# Reading a Nanobody Interface, One Mutant at a Time

The target is a carbohydrate-binding module family 20 domain-containing protein from Eubacteriales, a family best known for binding starch. The binder is a nanobody, numbered here sequentially along its chain.

The site poses a mixed chemical problem. Two broad aromatic residues, Trp40 and Trp84, offer surface to pack on, but charged and polar groups surround them: Glu70, Lys72, Asp88 and Asn89. A binder must cover the rings while giving the polar groups suitable partners.

Complex structures and binding outcomes alike are computed here, not measured in a laboratory. The parent sequence is always the best design so far, and each mutant is compared with it.

Target sequence: MWLMKNAGNTIPVTIHIRNASTDWGQSVYISGNCAELGNWDPSKAAGPAACPNYPEWILTVYIPAGQKIEFKAIKKNAAGNVIWQSGDNRSYTVPASGAGTVNIDW

Starting nanobody: QVQLQESGGGLVQAGGSLRLSCAASGSIFSINQLTWYRQAPGKQREWVATMYPGGDTNYASSVEGRFTLSRDNAKNTVYLQMNSLKPEDTAVYYCNLKQGLDSYWGQGTQVTVSS

Here is the predicted structure of the unmutated complex.
Amino acid sequence: MWLMKNAGNTIPVTIHIRNASTDWGQSVYISGNCAELGNWDPSKAAGPAACPNYPEWILTVYIPAGQKIEFKAIKKNAAGNVIWQSGDNRSYTVPASGAGTVNIDW
Amino acid sequence: QVQLQESGGGLVQAGGSLRLSCAASGSIFSINQLTWYRQAPGKQREWVATMYPGGDTNYASSVEGRFTLSRDNAKNTVYLQMNSLKPEDTAVYYCNLKQGLDSYWGQGTQVTVSS
């Protein structure tokens, strides 16, 4: 089926989460509406993101080209406690080719 | 495949309370996100509150402390309890349910708060 064949054509999407201050033991993840982002299940969220320049967090996820995604950043600790980014869901349309970049603020 | 029906809107004096309901029917997933939005005449749609999987909630700063989300899983219904209502809360309130890639909208319910 056409949809199954397109699932293999993915590109890297780099998500920058700026100003995400964390408590001890927390990391930043991305939860979203597609399988690569855990289908809104926070236990399956993509991550943990890297934090080379605190409090900026960076995560690269391979997502089908052209996919329109909705997502939020979350903070999670080892106990599984989740804090959801405030506001409405963020959205992004993954490019048809190459690589995607999206910047969000906590 | 999913239908949403809002109810509970009406006319209320400032300082009063209303409880909105969003009843969902059809193929409801256990992992979903339910959001209330509102739209006043001449304004863009505004995010009000979201109930996340697992029961966590977030509220817009303009309503935090006055509005409370709750859920009755047996009825597949999410409630928005609105207390200390102000004229600026006057709007059509819409519920939205997201599950996976799917997004469903209700028809809306009018809330009018008079001074």

In the starting model, CDR1 supplies Ile31 and Gln33, CDR2 supplies Tyr52, Pro53, Asp56 and Asn58, and CDR3 supplies Lys98 and Leu101. Framework residues Tyr37 and Trp47 reach target residue Asp88, and Trp47 also packs on Gly87.

## 1. Tyr52Trp

Binder residue Tyr52, in CDR2, packs on the target's Lys72 and Trp84 and hydrogen-bonds to Lys72. The change swaps one aromatic side chain for a larger one. How would you characterise its impact on the bound state?

Prediction: The bound state is strongly destabilised, and the parent sequence stays.

The model no longer places the nanobody with confidence, so no new contacts can be read. Tryptophan's extra bulk may be hard to fit here.

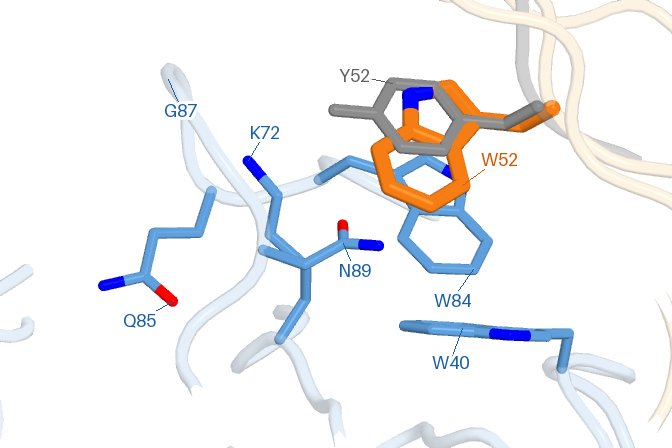
Close-up of Tyr52Trp, with the old side chain in gray, the new one in orange and target residues including Lys72 and Trp84 in blue. Here and below, any dashes link polar atoms that lie close in one sampled model; the description keeps to bonds found in a majority of the models.

## 2. Lys98Leu

Lys98, in CDR3, packs on the target's Glu70 and forms a salt bridge with it. Leucine is similar in reach but uncharged. In the computational model, does the change tighten or loosen the complex?

Prediction: It loosens the complex severely, so Lys98 is kept.

No dependable placement of the mutant emerges. A likely reason is that leucine cannot answer the negative charge of Glu70.

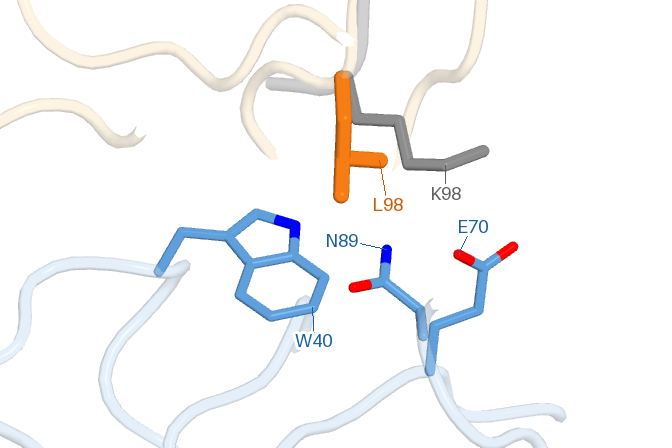
Close-up of Lys98Leu, laid onto the earlier design's pose, with target residues Trp40, Glu70 and Asn89.

## 3. Asn58Leu with Leu101Tyr

Two changes arrive together. The side chain of Asn58, in CDR2, hydrogen-bonds to the target backbone at Trp84 and Gln85. Leu101, in CDR3, packs on target residues Asn33 and Cys34. Estimate whether the pair improves, impairs or maintains binding.

Prediction: Likely impairs, and by a wide margin; neither change is carried forward.

The model loses its confident arrangement. Leucine at 58 cannot make the polar side chain's hydrogen bonds, which may contribute, but the pair cannot be separated and the tyrosine may share the blame.

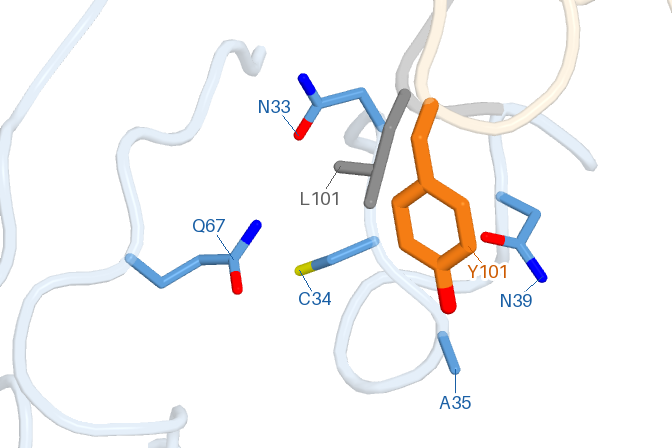
Close-up of Leu101Tyr, laid onto the earlier design's pose, with target residues including Asn33 and Cys34.

## 4. Ile31Met

Ile31, in CDR1, packs on the target's Trp40 and Asp41. Methionine is also hydrophobic, but longer and more flexible. Is predicted binding worse or better with this change?

Prediction: Neither; it is about the same, and the parent sequence stays.

Met31 packs on Asn39 instead. Elsewhere, Trp47 shifts from Asp88 to Ser86, and Pro53 and Leu101 lose their contacts with Trp84 and Asn33. In exchange, Asp56 gains a hydrogen bond to Trp84 and Asn58 packs on that ring. The even result may reflect one hydrophobic side chain standing in for another.

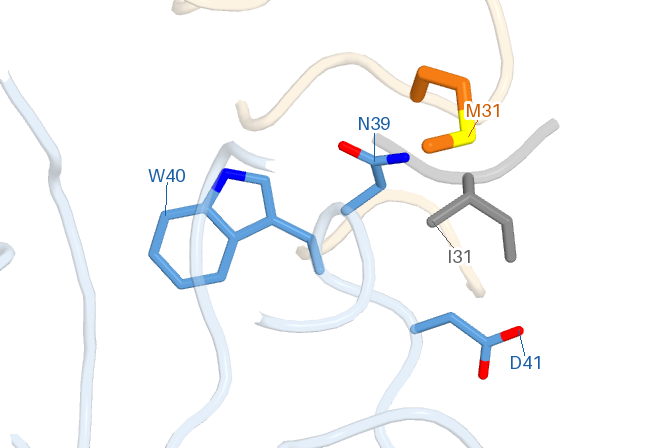
Close-up of Ile31Met with target residues Asn39, Trp40 and Asp41.

## 5. Asp56Gly with Leu101Ala

Both changes remove side-chain bulk. Asp56, in CDR2, packs on the target's Trp84; Leu101, in CDR3, packs on Asn33 and Cys34. Would the double mutant be a stronger or a weaker candidate for binding the target?

Prediction: Stronger, it seems. Both changes enter the parent sequence.

Gly56 makes no lasting contact, and Ala101 has only a marginal one with Asn33. Meanwhile Lys98 now packs on Trp40 as well as Glu70. Trimming CDR3 may let Lys98 settle better, but the two changes were made together, so neither can claim the gain.

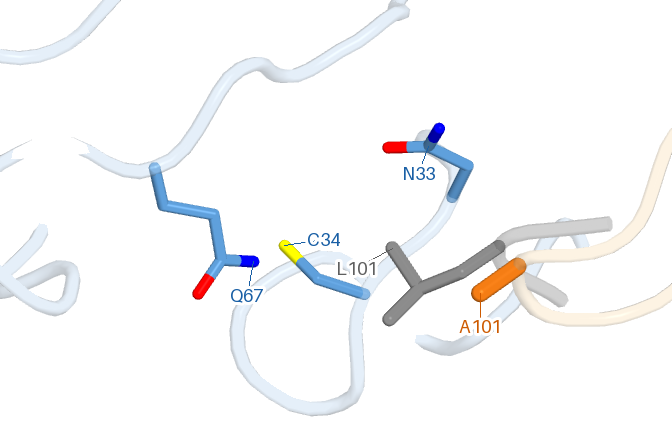
Close-up of Leu101Ala with target residues Asn33, Cys34 and Gln67.

## 6. Ile31Gly with Gly100Asn

Ile31 packs on the target's Trp40 and Asp41. Gly100, in CDR3, contributes a hydrogen bond from its backbone to Trp40. One change strips a side chain away; the other adds one. Pick the right word for the double mutant's predicted binding: stronger or weaker?

Prediction: Weaker, by a large margin. The parent sequence is unchanged.

The complex cannot be modelled with confidence. Glycine at 31 has no side chain to cover Trp40, a plausible cost, though this test alone cannot say which change matters.

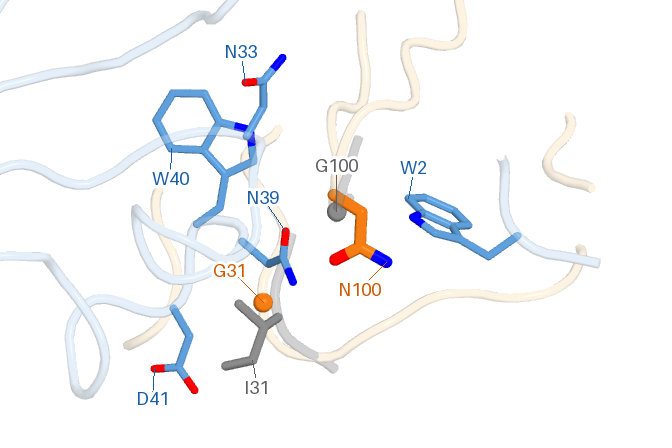
Close-up of Ile31Gly and Gly100Asn with target residues including Asn39, Trp40 and Asp41.

## 7. Gln33Lys

Gln33, in CDR1, hydrogen-bonds to the target's Asn89. Lysine is longer and positively charged. How would you characterise the impact of this change on the bound state?

Prediction: The bound state is strongly destabilised, and Gln33 remains.

The mutant has no trustworthy pose. Glutamine's neutral amide is a natural partner for the similar amide of Asn89, and losing that match is one possible reason.

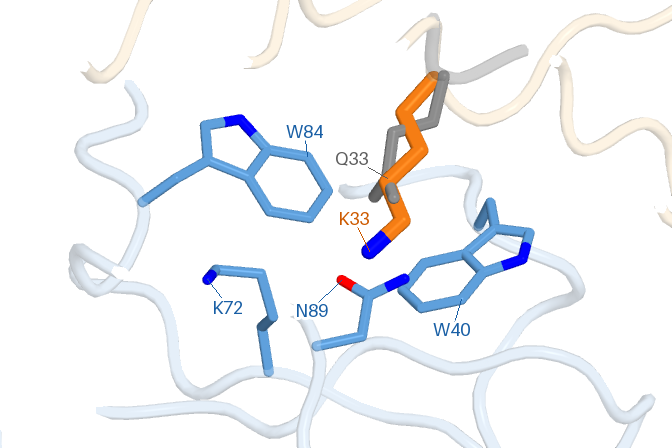
Close-up of Gln33Lys, laid onto the earlier design's pose, with target residues Trp40, Lys72, Trp84 and Asn89.

## 8. Lys98Phe

In the current parent sequence, Lys98 packs on the target's Trp40 and Glu70 and keeps its salt bridge with Glu70. Phenylalanine offers an aromatic ring but no charge. In the computational model, does the change tighten or loosen the complex?

Prediction: It loosens the complex greatly, and Lys98 stays.

Again the placement becomes unreliable. Although a ring might suit Trp40, it leaves Glu70 without an opposite charge, the probable weakness.

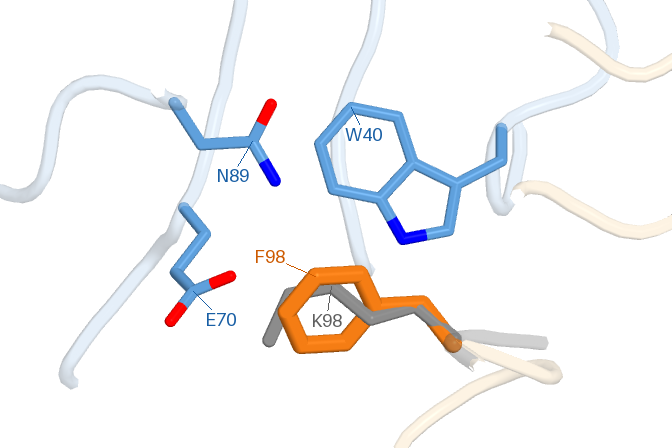
Close-up of Lys98Phe, laid onto the earlier design's pose, with target residues Trp40, Glu70 and Asn89.

## 9. Lys98Arg

The same lysine, touching the target's Trp40 and Glu70, now becomes arginine. The positive charge stays, but the end group is broader and flatter. Estimate whether the change improves, impairs or maintains binding.

Prediction: Likely improves. Arg98 joins the parent sequence.

The listed contacts are the same: packing on Trp40 and Glu70, plus the salt bridge. The contacts alone therefore don't explain the gain; arginine's flat, charged group may simply suit an aromatic ring beside an acid.

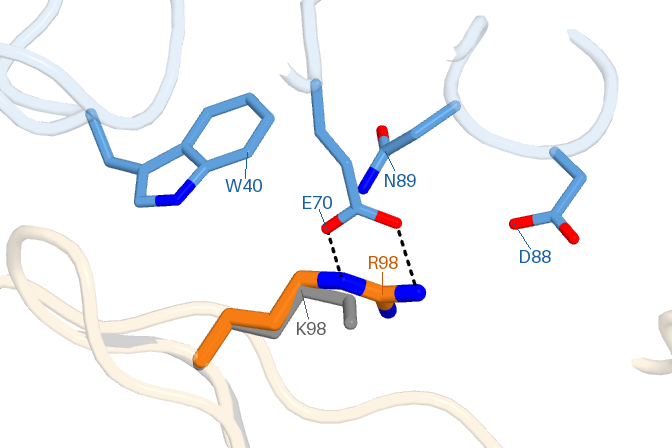
Close-up of Lys98Arg with target residues Trp40, Glu70, Asp88 and Asn89.

## 10. Arg98Thr

Arg98 packs on the target's Trp40 and Glu70 and pairs with the acid's charge. Threonine is short and polar, but neutral. Is predicted binding worse or better with this change?

Prediction: Worse, and by a lot. Arg98 is retained.

The model finds no reliable placement. Threonine probably falls short on both counts, lacking arginine's charge and its length.

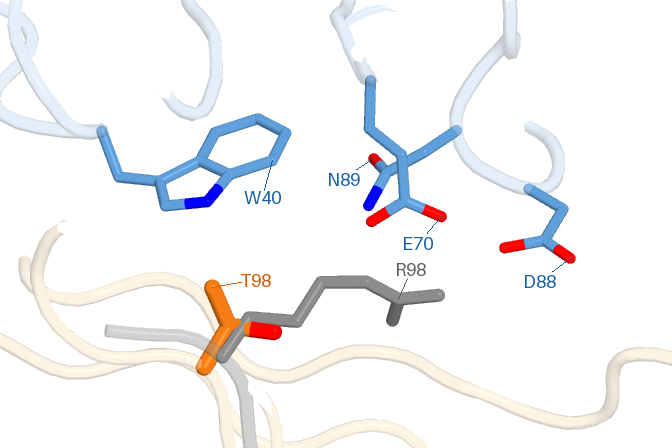
Close-up of Arg98Thr, laid onto the earlier design's pose, with target residues Trp40, Glu70, Asp88 and Asn89.

## 11. Tyr52His with Pro53Arg

Tyr52 packs on the target's Lys72 and Trp84, while its neighbour Pro53 packs on Pro42 and Trp84. Would this double mutant be a stronger or a weaker candidate for binding the target?

Prediction: Weaker, it seems, though the complex is still modelled. Neither change is kept.

His52 hydrogen-bonds to Lys72 and packs on Trp84, but Arg53 holds no stable contact. Gln33 gains packing on Trp40, and Asn58 trades its bond to the Gln85 backbone for one to Lys72. The lost proline packing may be the cost, although the pair alone cannot prove it.

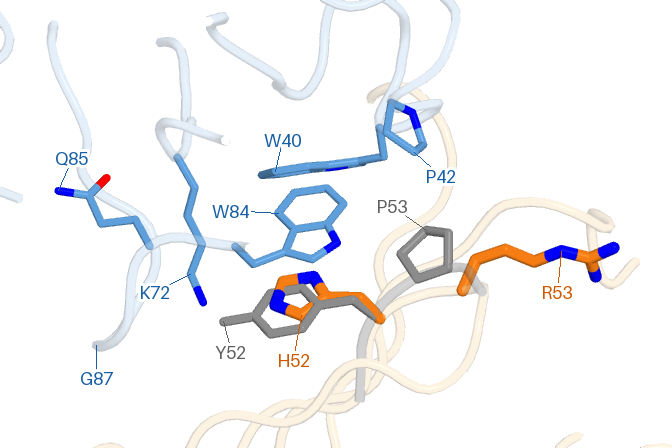
Close-up of Tyr52His and Pro53Arg with target residues including Pro42, Lys72 and Trp84.

## 12. Gln33Tyr

Gln33 still hydrogen-bonds to the target's Asn89. Tyrosine is bulkier and aromatic, with a hydroxyl in place of the amide. Pick the right word for the mutant's predicted binding: stronger or weaker?

Prediction: Weaker, markedly so. Gln33 stays.

No pose can be trusted. As with lysine here, the amide that matched Asn89 is gone, and that may be the shared fault.

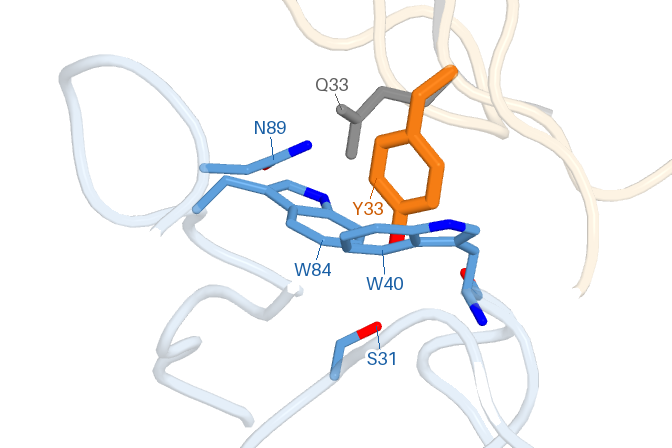
Close-up of Gln33Tyr, laid onto the earlier design's pose, with target residues Ser31, Trp40, Trp84 and Asn89.

## 13. Ile31Ala with Arg98Ile

Ile31 packs on the target's Trp40 and Asp41; Arg98 packs on Trp40 and Glu70 and forms the salt bridge. One change shortens a hydrophobic side chain, and the other removes a charge. How would you characterise their joint impact on the bound state?

Prediction: The bound state is strongly destabilised, and the parent sequence stands.

Confidence in the modelled complex is lost. Isoleucine cannot pair with Glu70, which fits the earlier neutral replacements at 98, but the share due to Ile31Ala remains unknown.

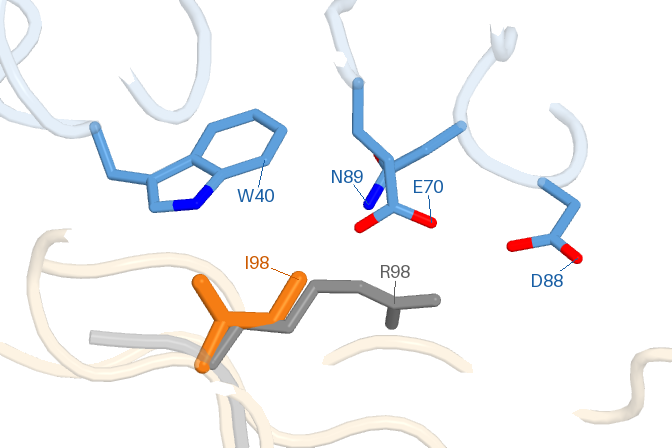
Close-up of Arg98Ile, laid onto the earlier design's pose, with target residues Trp40, Glu70, Asp88 and Asn89.

## 14. Gly100Asn

This change, seen earlier beside Ile31Gly, now stands alone. Gly100 offers the target's Trp40 a backbone hydrogen bond. In the computational model, does the change tighten or loosen the complex?

Prediction: Neither; the modelled complex is about as good, and Gly100 is kept.

Asn100 keeps the backbone hydrogen bond and adds packing on Asn39. Since that bond doesn't depend on the side chain, the tolerance makes sense. It also casts suspicion on Ile31Gly in the earlier pair, though residue 98 was then lysine.

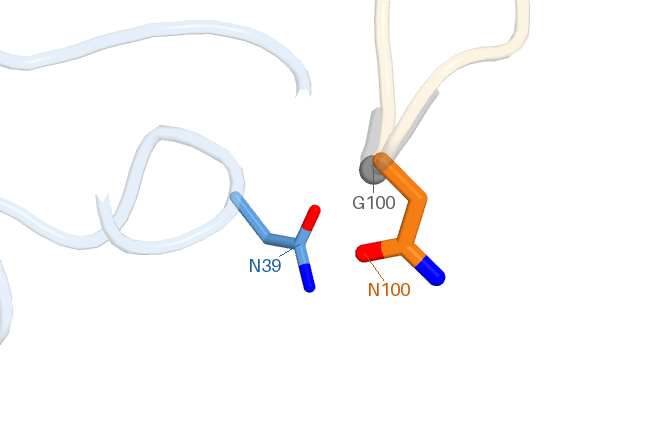
Close-up of Gly100Asn with target residue Asn39.

## 15. Arg98Pro

Arg98 again, with its packing on the target's Trp40 and Glu70 and its salt bridge to the acid. Proline is compact, rigid and uncharged. Estimate whether the change improves, impairs or maintains binding.

Prediction: Likely impairs, heavily. Arg98 remains in place.

The nanobody can no longer be positioned confidently. Loss of the charge opposite Glu70 is the simplest explanation, and proline's stiffness could add to it.

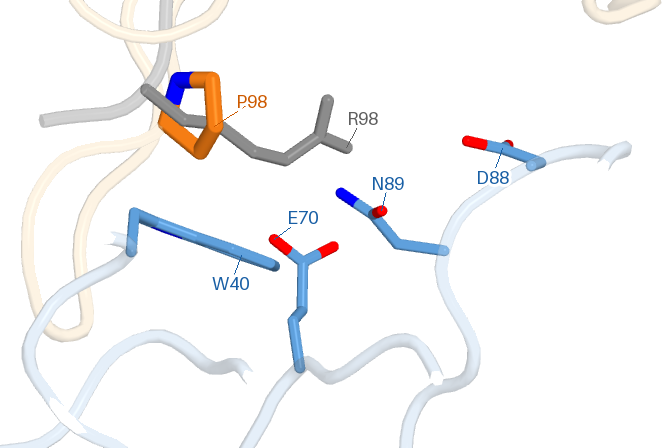
Close-up of Arg98Pro, laid onto the earlier design's pose, with target residues Trp40, Glu70, Asp88 and Asn89.

## 16. Tyr52Asn with Pro53Gly

Tyr52 packs on the target's Lys72 and Trp84, and Pro53 packs on Pro42 and Trp84. Both replacements are smaller, and neither has a ring. Is predicted binding worse or better with this pair?

Prediction: Worse, by a wide margin. Both original residues stay.

The model gives no dependable complex. Two ring-bearing side chains near Trp84 disappear at once, which plausibly leaves it poorly covered; the contributions cannot be divided.

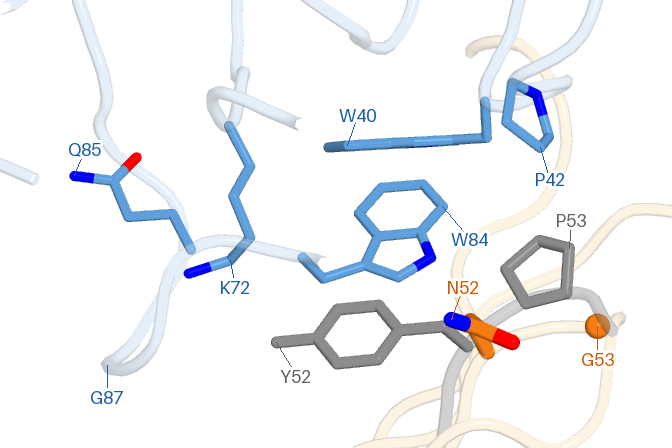
Close-up of Tyr52Asn and Pro53Gly, laid onto the earlier design's pose, with target residues including Pro42, Lys72 and Trp84.

## 17. Tyr52His

Histidine returns at 52, this time with Pro53 intact. The tyrosine it replaces packs on the target's Lys72 and Trp84. Would this mutant be a stronger or a weaker candidate for binding the target?

Prediction: Stronger, it seems. His52 enters the parent sequence.

His52 packs on both residues and hydrogen-bonds to Lys72. Gln33 also packs on Trp40, while Asn58 gives up its bonds to the backbone of Trp84 and Gln85 for one to Lys72. A smaller aromatic ring with polar nitrogens may suit this mixed spot. Against the earlier pair, the comparison points to Pro53Arg as the harmful partner.

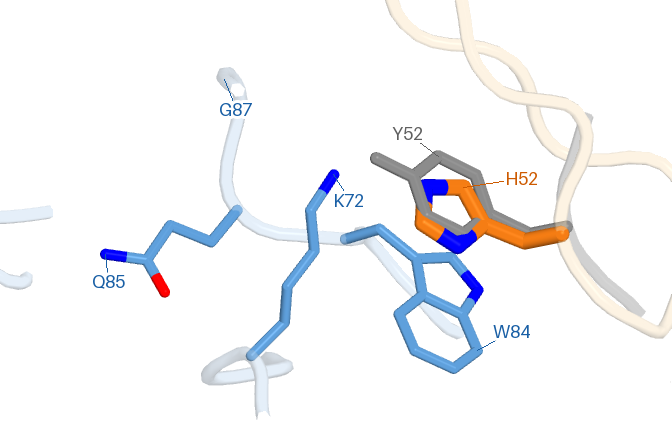
Close-up of Tyr52His with target residues Lys72, Trp84, Gln85 and Gly87.

## The resulting design

The best design overall carries Tyr52His, Asp56Gly, Lys98Arg and Leu101Ala. It is predicted to bind far better than the starting nanobody, with a confident modelled interface.

Final nanobody: QVQLQESGGGLVQAGGSLRLSCAASGSIFSINQLTWYRQAPGKQREWVATMHPGGGTNYASSVEGRFTLSRDNAKNTVYLQMNSLKPEDTAVYYCNLRQGADSYWGQGTQVTVSS

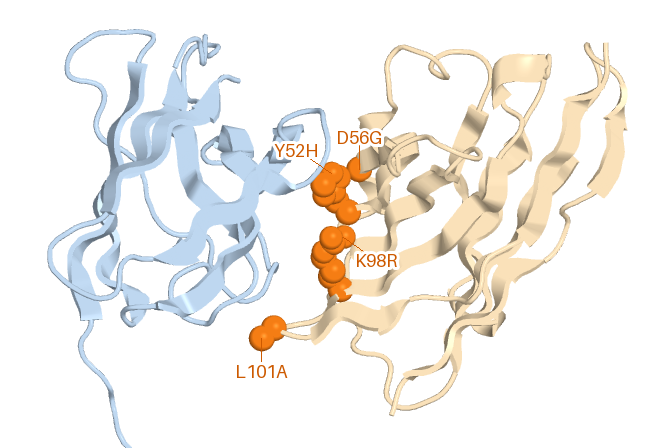
The whole final complex, with the target in pale blue, the binder in pale orange and the side chains that differ from the start as orange spheres.

## What this target wants from a binder

The predictions favor a positive charge at binder position 98, facing the target's Glu70 beside Trp40. Arginine is preferred to lysine, and every neutral replacement fared far worse, although isoleucine was tried only in a pair.

At 52, they favor a modest aromatic ring that can also bond to Lys72: histidine over tyrosine, with tryptophan best avoided. Proline at 53 should stay to pack by Trp84; arginine there looks costly, while glycine was tested only alongside another change. At 33, glutamine suits Asn89, and neither lysine nor tyrosine replaces it.

Position 31 accepts isoleucine or methionine. Shrinking it to glycine or alanine looks risky, but both were tested only in pairs. Asn58 is worth keeping for its polar contacts, with the same doubt about leucine. Position 100 tolerates asparagine, since its backbone makes the key contact. Small residues at 56 and 101 are favored together, without showing which matters more. Framework residues Tyr37 and Trp47 also support the modelled interface near Asp88, but neither was varied.